Mutations in a nanobody against a HicB family antitoxin

The target was a type II toxin-antitoxin system HicB family antitoxin from Chitinophaga.

Target sequence: MENSVVKKKPKARKPKRSKAYLFSPKVINGKDRQYVFNFPLLSVMTKENGQYMIENDMLAIIGVGRTRAEVAQDFADVFDDIYQWYNELPEDQLTPKMLRTKTILNNTIKSVIVAP

Starting nanobody, numbered sequentially along the chain: QVQLQESGGGLVQPGGSLRLSCAASGFTISSYNMYWVRQAPEKGLEWVSTIKSDTGSTYYKDSVKGRFTVSRDNAKNTLYLQMNSLKPEDAAQYYCARSPGMLVLSPYRGQGTQVTVSS

Co-folded model of the target and the binder:
Amino acid sequence: MENSVVKKKPKARKPKRSKAYLFSPKVINGKDRQYVFNFPLLSVMTKENGQYMIENDMLAIIGVGRTRAEVAQDFADVFDDIYQWYNELPEDQLTPKMLRTKTILNNTIKSVIVAP
Amino acid sequence: QVQLQESGGGLVQPGGSLRLSCAASGFTISSYNMYWVRQAPEKGLEWVSTIKSDTGSTYYKDSVKGRFTVSRDNAKNTLYLQMNSLKPEDAAQYYCARSPGMLVLSPYRGQGTQVTVSS
């Protein structure tokens, strides 16, 4: 699996001393649903002072946690919340920027599997 | 409807303190991780602090750690940010959010509250 073609990092809010790692899930789990992506959801993970952060600039998503598992789940929970939010909004309440973001989400998601 | 209303900003001198409030309606604040973010005129949106729903664990951007404290009052459904030892670089419009992405893209975000630090 290739993991080296990502050339430009998002402008991470990282001060400087932390290393940046690629976090690129193909599948994430929300509360009652699973999201399967067409391509890995390219994001940046950093660790600083015992704290992990995952940022996805395209979707404006930030997760935080004290372990890799916690930050990954926090990121998934935020994604899940955003997706459900867009599905709850009447289309006439979406600004052009929100419509573009919704389109990006639809193009990124291959399937949404709802489960108990 | 989900609504968040920030308040408590103002003008302070360097070294001063402010306490921001974020009153939530339409959802139970303790059921979600809550975020404080800020935006200065020449900067994009910057994460400041998070409080986790499950344990109440708190997380801070390094530049504010030790100076800022995030907390919540579940009975009042309100999130707080206590800001001490304020610096000019802390000046920004502050927003609370259930999700940073929702803040930028949601019609339900509040207007934020302005923090100005000047001598």

All structures and binding effects described here were predicted by computation, not measured.

1. Y59W enlarged a CDR2 tyrosine that lay against target Q51, V64, G65 and R66. In the prediction, the mutation seemed to hurt binding, and the starting design was kept. The mutant could not be placed reliably on the target, perhaps because the broader indole ring fitted this surface poorly.

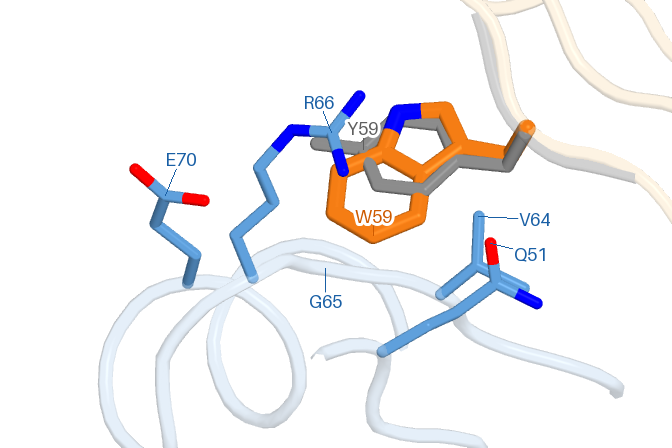
Y59W on the earlier pose, with the old side chain gray, the new one orange, and target Q51, V64, G65 and R66 blue. Only one of the repeated predictions is pictured each time, with dashes for its possible hydrogen bonds; only those that persist from model to model count as bonds in the text.

2. The next mutant combined T55S, S57D, S106P and P107G. Binder T55 and S57 had no steady partners, while in CDR3, S106 touched target W85 and P107 touched target M98. The modelled hold was about the same, and none was kept. Binder P106 took over the M98 contact and L105 moved from target T101 to W85, suggesting that the loop traded comparable contacts. Binder D57 lay near the like-charged target E70.

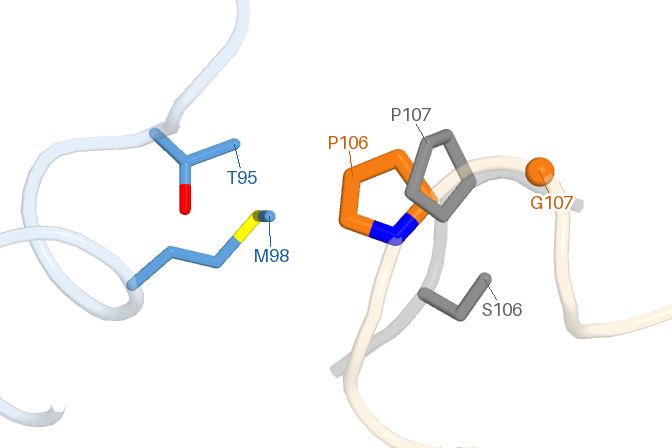
S106P and P107G near target T95 and M98, with the old binder laid onto the new pose.

3. Y59D, S99G, G101A and L105I came together. Binder Y59 covered the patch around target V64, S99 grazed target V78, D81 and I82, G101 shared a backbone hydrogen bond with target A60, and L105 touched target Y86, K97 and T101. For this mutant, predicted binding was looser. No dependable pose emerged; replacing an aromatic ring with a small acid was one plausible cause.

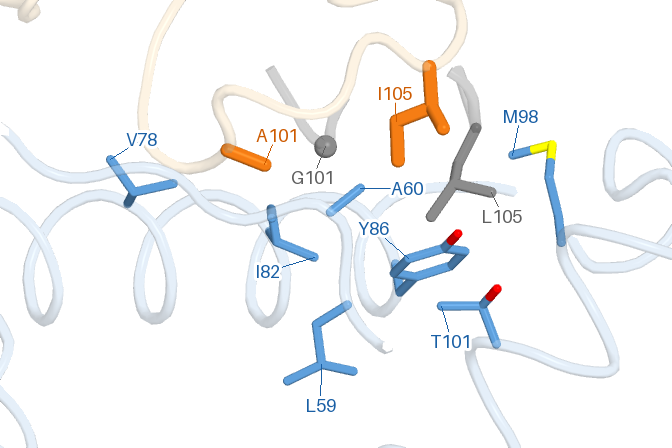
L105I and G101A on the earlier pose, near target A60, Y86 and T101.

4. Y108M replaced a CDR3 tyrosine that leaned on target W85 and hydrogen-bonded to Q93. The mutant was expected to bind about as tightly as the starting design and was not retained. Methionine preserved the W85 contact without the hydrogen bond, which suggested that the bond contributed little.

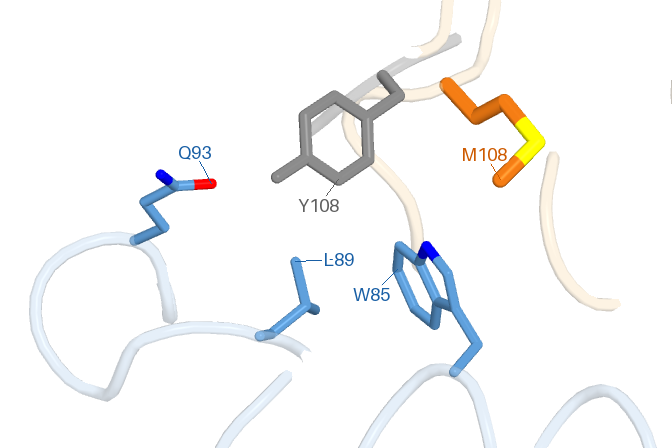
Y108M beside target W85, L89 and Q93.

5. T55S, now alone, removed a methyl group from a CDR2 residue with no steady target partner. Swapped into the starting design, it boosted predicted binding and was carried forward. The serine also lacked a partner, so direct contact did not explain the gain. Elsewhere, binder Y32 met target D81 and binder Y59 hydrogen-bonded to target R66, while binder Y35 lost its bond to target D74.

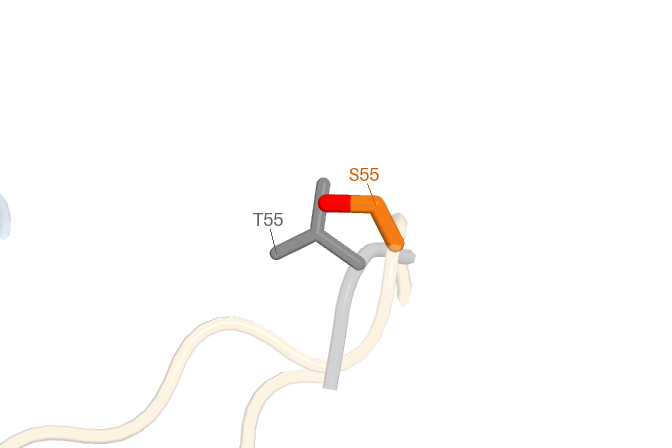
T55S, with no target residue close enough to be drawn.

6. M102I and L105I introduced beta-branched side chains into CDR3. The methionine had rested on target D81, I82 and W85, and the leucine on Y86, K97 and T101. The pair appeared to hurt computed binding. Binder I102 only brushed target I82, and I105 moved to target T95. Branching near the backbone may have kept one or both from fitting against the target's helices.

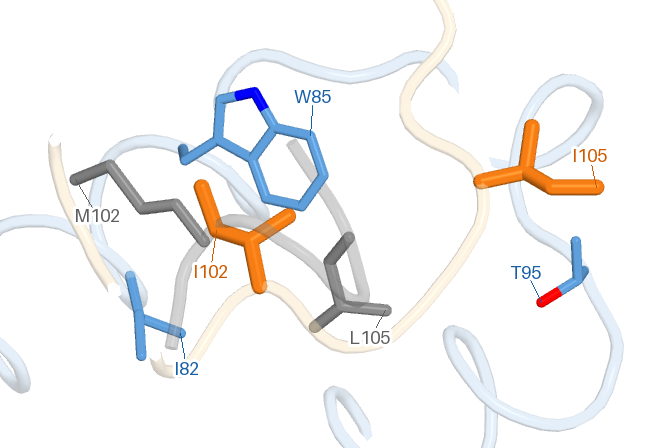
M102I and L105I near target I82, W85 and T95, with the old binder laid onto the new pose.

7. Y32H and Y59Q replaced two binder tyrosines, the first touching target D81 and the second spanning target Q51 and V64 to R66. The predicted effect was a much looser hold. No reliable complex was found. Loss of the flat packing surface at position 59 was a likely contributor, although Y32H could have shared responsibility.

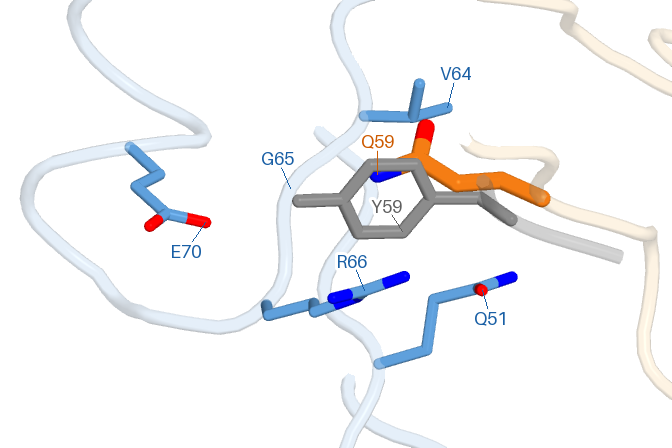
Y59Q beside target Q51, V64, G65 and R66.

8. R98G and S99D altered the base of CDR3, where the arginine formed a salt bridge with target D81 and the serine skimmed target V78 and I82. For this pair, computed binding was far weaker. The mutant had no convincing placement. Removing a positive charge and adding a negative one probably suited this aspartate-rich target helix poorly.

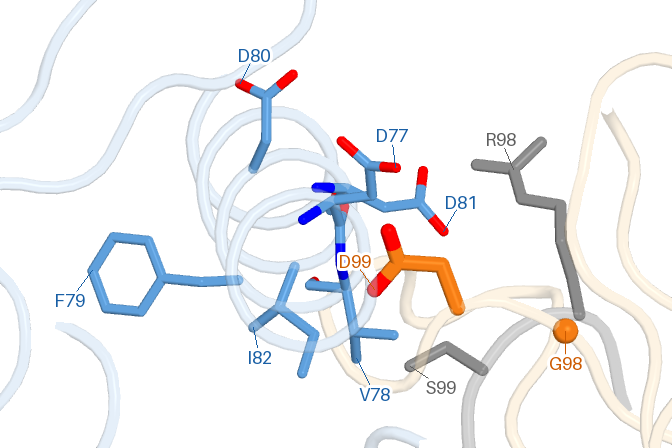
R98G and S99D on the earlier pose, near target D77, V78, D80 and D81.

9. K52L, R98Y, S99D and S106I were combined. Binder K52 and R98 formed salt bridges with target D74 and D81 respectively, S99 lay at the edge of target V78 and I82, and S106 touched target W85. The mutant was expected to bind far more weakly than the best design so far. Its pose was uncertain, but losing both positive charges while gaining an acid again suggested a charge mismatch.

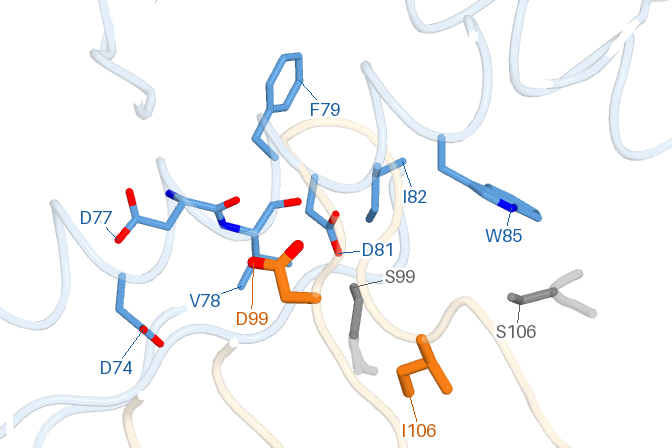
S106I and S99D on the earlier pose, near target V78, D81, I82 and W85.

10. K52E reversed the charge paired with target D74, and L105Y enlarged the residue touching target Y86, K97 and T101. Introduced into the best design so far, they severely impaired predicted binding. No trustworthy contacts could be assigned. Repulsion between the new glutamate and target D74 was a reasonable explanation, though the tyrosine's part was not isolated.

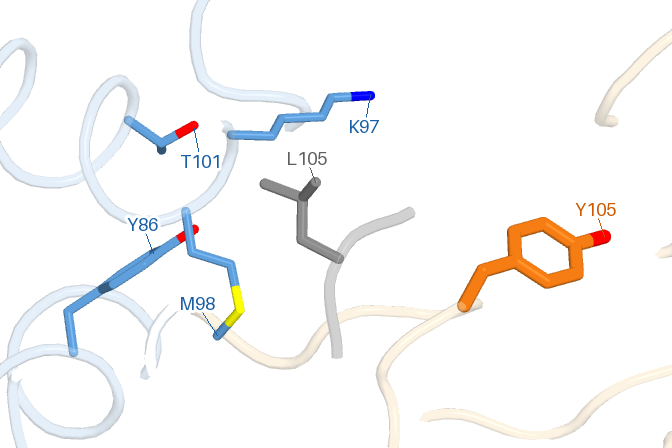
L105Y on the earlier pose, near target Y86, K97, M98 and T101.

11. D54K, S57D, P100G and G101H changed CDR2 and CDR3 together. Binder D54 and S57 had no steady partners, P100 rested on target I62, and G101 bonded to the backbone of target A60. The set seemed to help modelled binding, and all four were carried forward. In a shifted pose, binder H101 hydrogen-bonded to target Y86 and the backbones of L59 and A60, and nestled against target I82. Binder G100 and M102 made backbone hydrogen bonds with target I62 and A60, while binder D57 formed a salt bridge with target R66 despite nearby E70. Binder K54 stayed unpaired. Removing proline supplied a backbone NH and may have eased pairing with the target strand, but no single mutation could be credited.

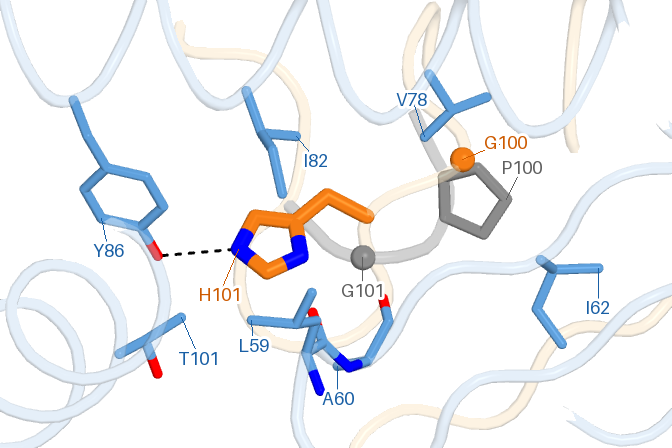
P100G and G101H beside target L59, A60, I62, I82 and Y86.

12. D57E, S99R, H101F and L103D followed. Binder D57 paired with target R66, S99 had no steady partner, H101 bonded to target L59, A60 and Y86, and L103 touched target A60, K97 and T101. The computed hold was essentially unchanged, and the set was not kept. The pose shifted, losing the R66 bridge, the histidine's bonds and the backbone pairing. Binder R99 gained a salt bridge with target D81, F101 met target I62, and M102 met target W85 and Y86, which may have compensated.

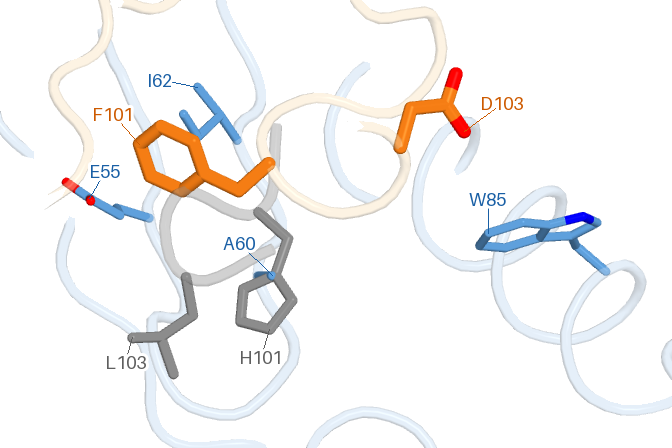
H101F and L103D near target A60, I62 and W85, with the old binder laid onto the new pose.

13. Y35S and T50A shrank residues that grazed target V78 and rested on V64, respectively. They came with L103F and V104L, which enlarged residues covering target A60, K97, M98 and T101. For this mutant, the prediction was looser binding. The pose moved, binder S35, F103 and L104 had no steady partners, and A50 scarcely reached target V64. Lost packing, along with the lost bond from binder G100 to target I62, probably outweighed new polar contacts elsewhere.

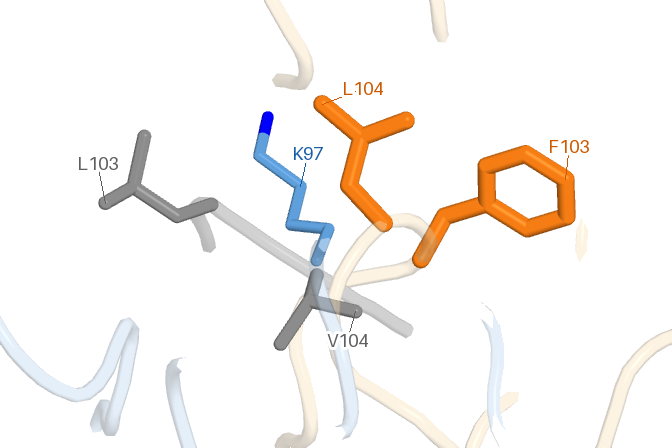
L103F and V104L near target K97, with the old binder laid onto the new pose.

14. K52R, Y59I, V104L and P107A were made together. The lysine bonded to target D74 and V64, the tyrosine covered target Q51 and V64 to R66, and the valine and proline touched target M98 and W85. Binding was expected to be far weaker than for the best design so far. No settled pose was obtained. Since charge was conserved, altered shape, perhaps at binder position 52 or 59, seemed the likelier cause.

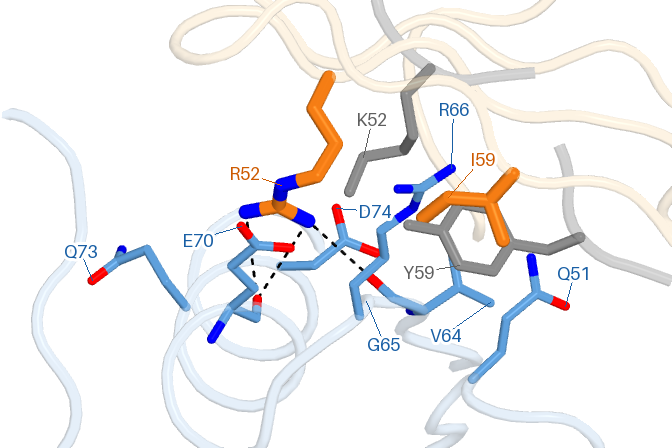
K52R and Y59I beside target Q51, V64, R66, E70 and D74.

15. M102W and S106P changed CDR3, where the methionine touched target I62 and shared a backbone bond with A60, while the serine now had no steady partner. Placed in the best design so far, they greatly boosted predicted binding, and both were carried forward. Binder W102 kept the backbone bond and spread across target D57, A60, I61 and I62. Its broad ring plausibly buried more of this largely nonpolar strand. Binder P106 made no steady contact but may have stiffened the loop, and the two effects were not separated.

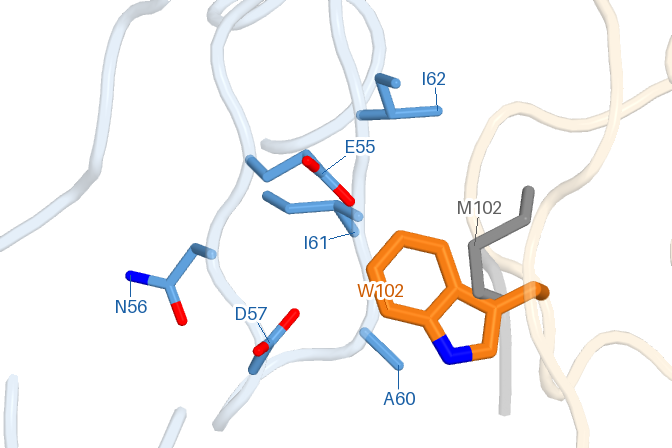
M102W beside target D57, A60, I61 and I62.

16. Y35F removed the hydroxyl from a CDR1 ring touching target I62, and L105I reshaped the residue on target W85 and M98. The pair appeared to hurt predicted binding severely. Both new residues kept those partners, and only the contact between binder L103 and target M98 disappeared. The contacts did not explain so large a loss.

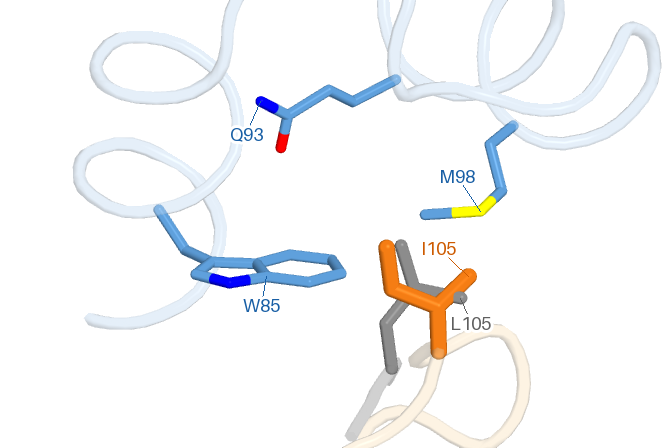
L105I beside target W85, Q93 and M98.

17. Y59E replaced the tyrosine that now covered target Q51, M53, V64 and G65 and bonded to the G65 backbone. The modelled result was a far looser hold. The mutant found no reliable position, probably because a flexible, charged side chain could not replace a ring on this partly nonpolar surface.

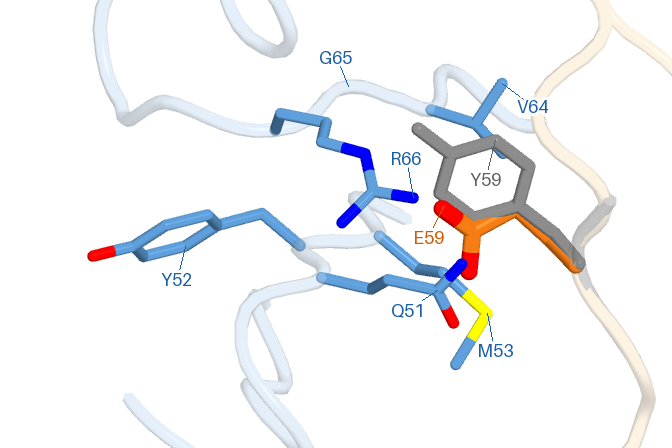
Y59E on the earlier pose, near target Q51, M53, V64 and G65.

18. Y35F, G100F, H101M and L105I were combined. Binder Y35 touched target I62 and G100 bonded to its backbone, H101 bonded to target L59, A60 and Y86, and L105 lay on target W85 and M98. For this set, predicted binding was much weaker. The complex could not be modelled with confidence. Crowding at position 100 and loss of the histidine's bonds were possible causes, but Y35F and L105I had already sufficed for a large predicted loss.

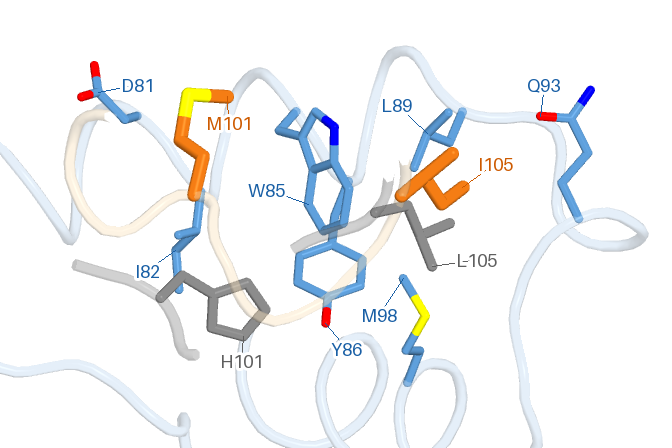
H101M and L105I on the earlier pose, near target I82, W85, Y86 and M98.

19. L105F put an aromatic ring in place of the leucine on target W85 and M98. Swapped into the best design so far, it left computed binding about the same and was not kept. The ring reached target Y86, L89 and M98, while binder H101 lost packing against target A60, I61 and W85, so gains and losses may have cancelled.

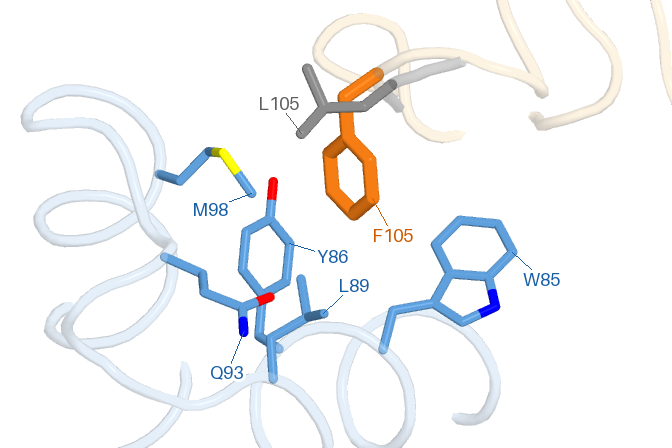
L105F beside target W85, Y86, L89 and M98.

The best design overall was mutant 15, which carried D54K, T55S, S57D, P100G, G101H, M102W and S106P and was predicted to bind far better than the starting nanobody.

Final sequence: QVQLQESGGGLVQPGGSLRLSCAASGFTISSYNMYWVRQAPEKGLEWVSTIKSKSGDTYYKDSVKGRFTVSRDNAKNTLYLQMNSLKPEDAAQYYCARSGHWLVLPPYRGQGTQVTVSS

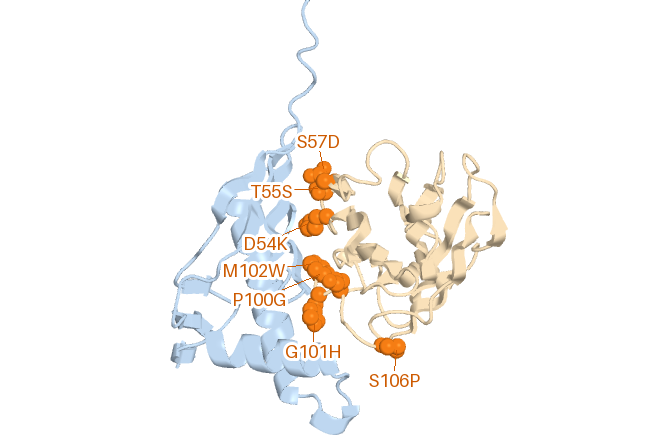
The final complex, with the target pale blue, the binder pale orange and the side chains that differ from the start as orange spheres.

The predictions favored a CDR3 that paired its backbone with the target strand from A60 to I62. This arrangement used glycine at binder position 100, a histidine able both to pack and to hydrogen-bond at 101, and a broad aromatic ring at 102. Nonpolar residues at binder positions 103 to 105 covered target W85, K97 and M98, with leucine or phenylalanine acceptable at 105. In CDR2, the predictions favored tyrosine at 59 over target Q51, M53, V64 and G65, lysine at 52 facing target E70 and D74, and aspartate at 57 facing target R66. Binder Y35 and W47 added aromatic packing on target I62.

The clearest change to avoid was replacing binder Y59, where both tryptophan and glutamate weakened predicted binding on their own. On the less certain evidence of combined mutations, the predictions also disfavored replacing binder K52 or Y35, placing isoleucine at 105, and making the base of CDR3 more negative beside the target's acidic helix.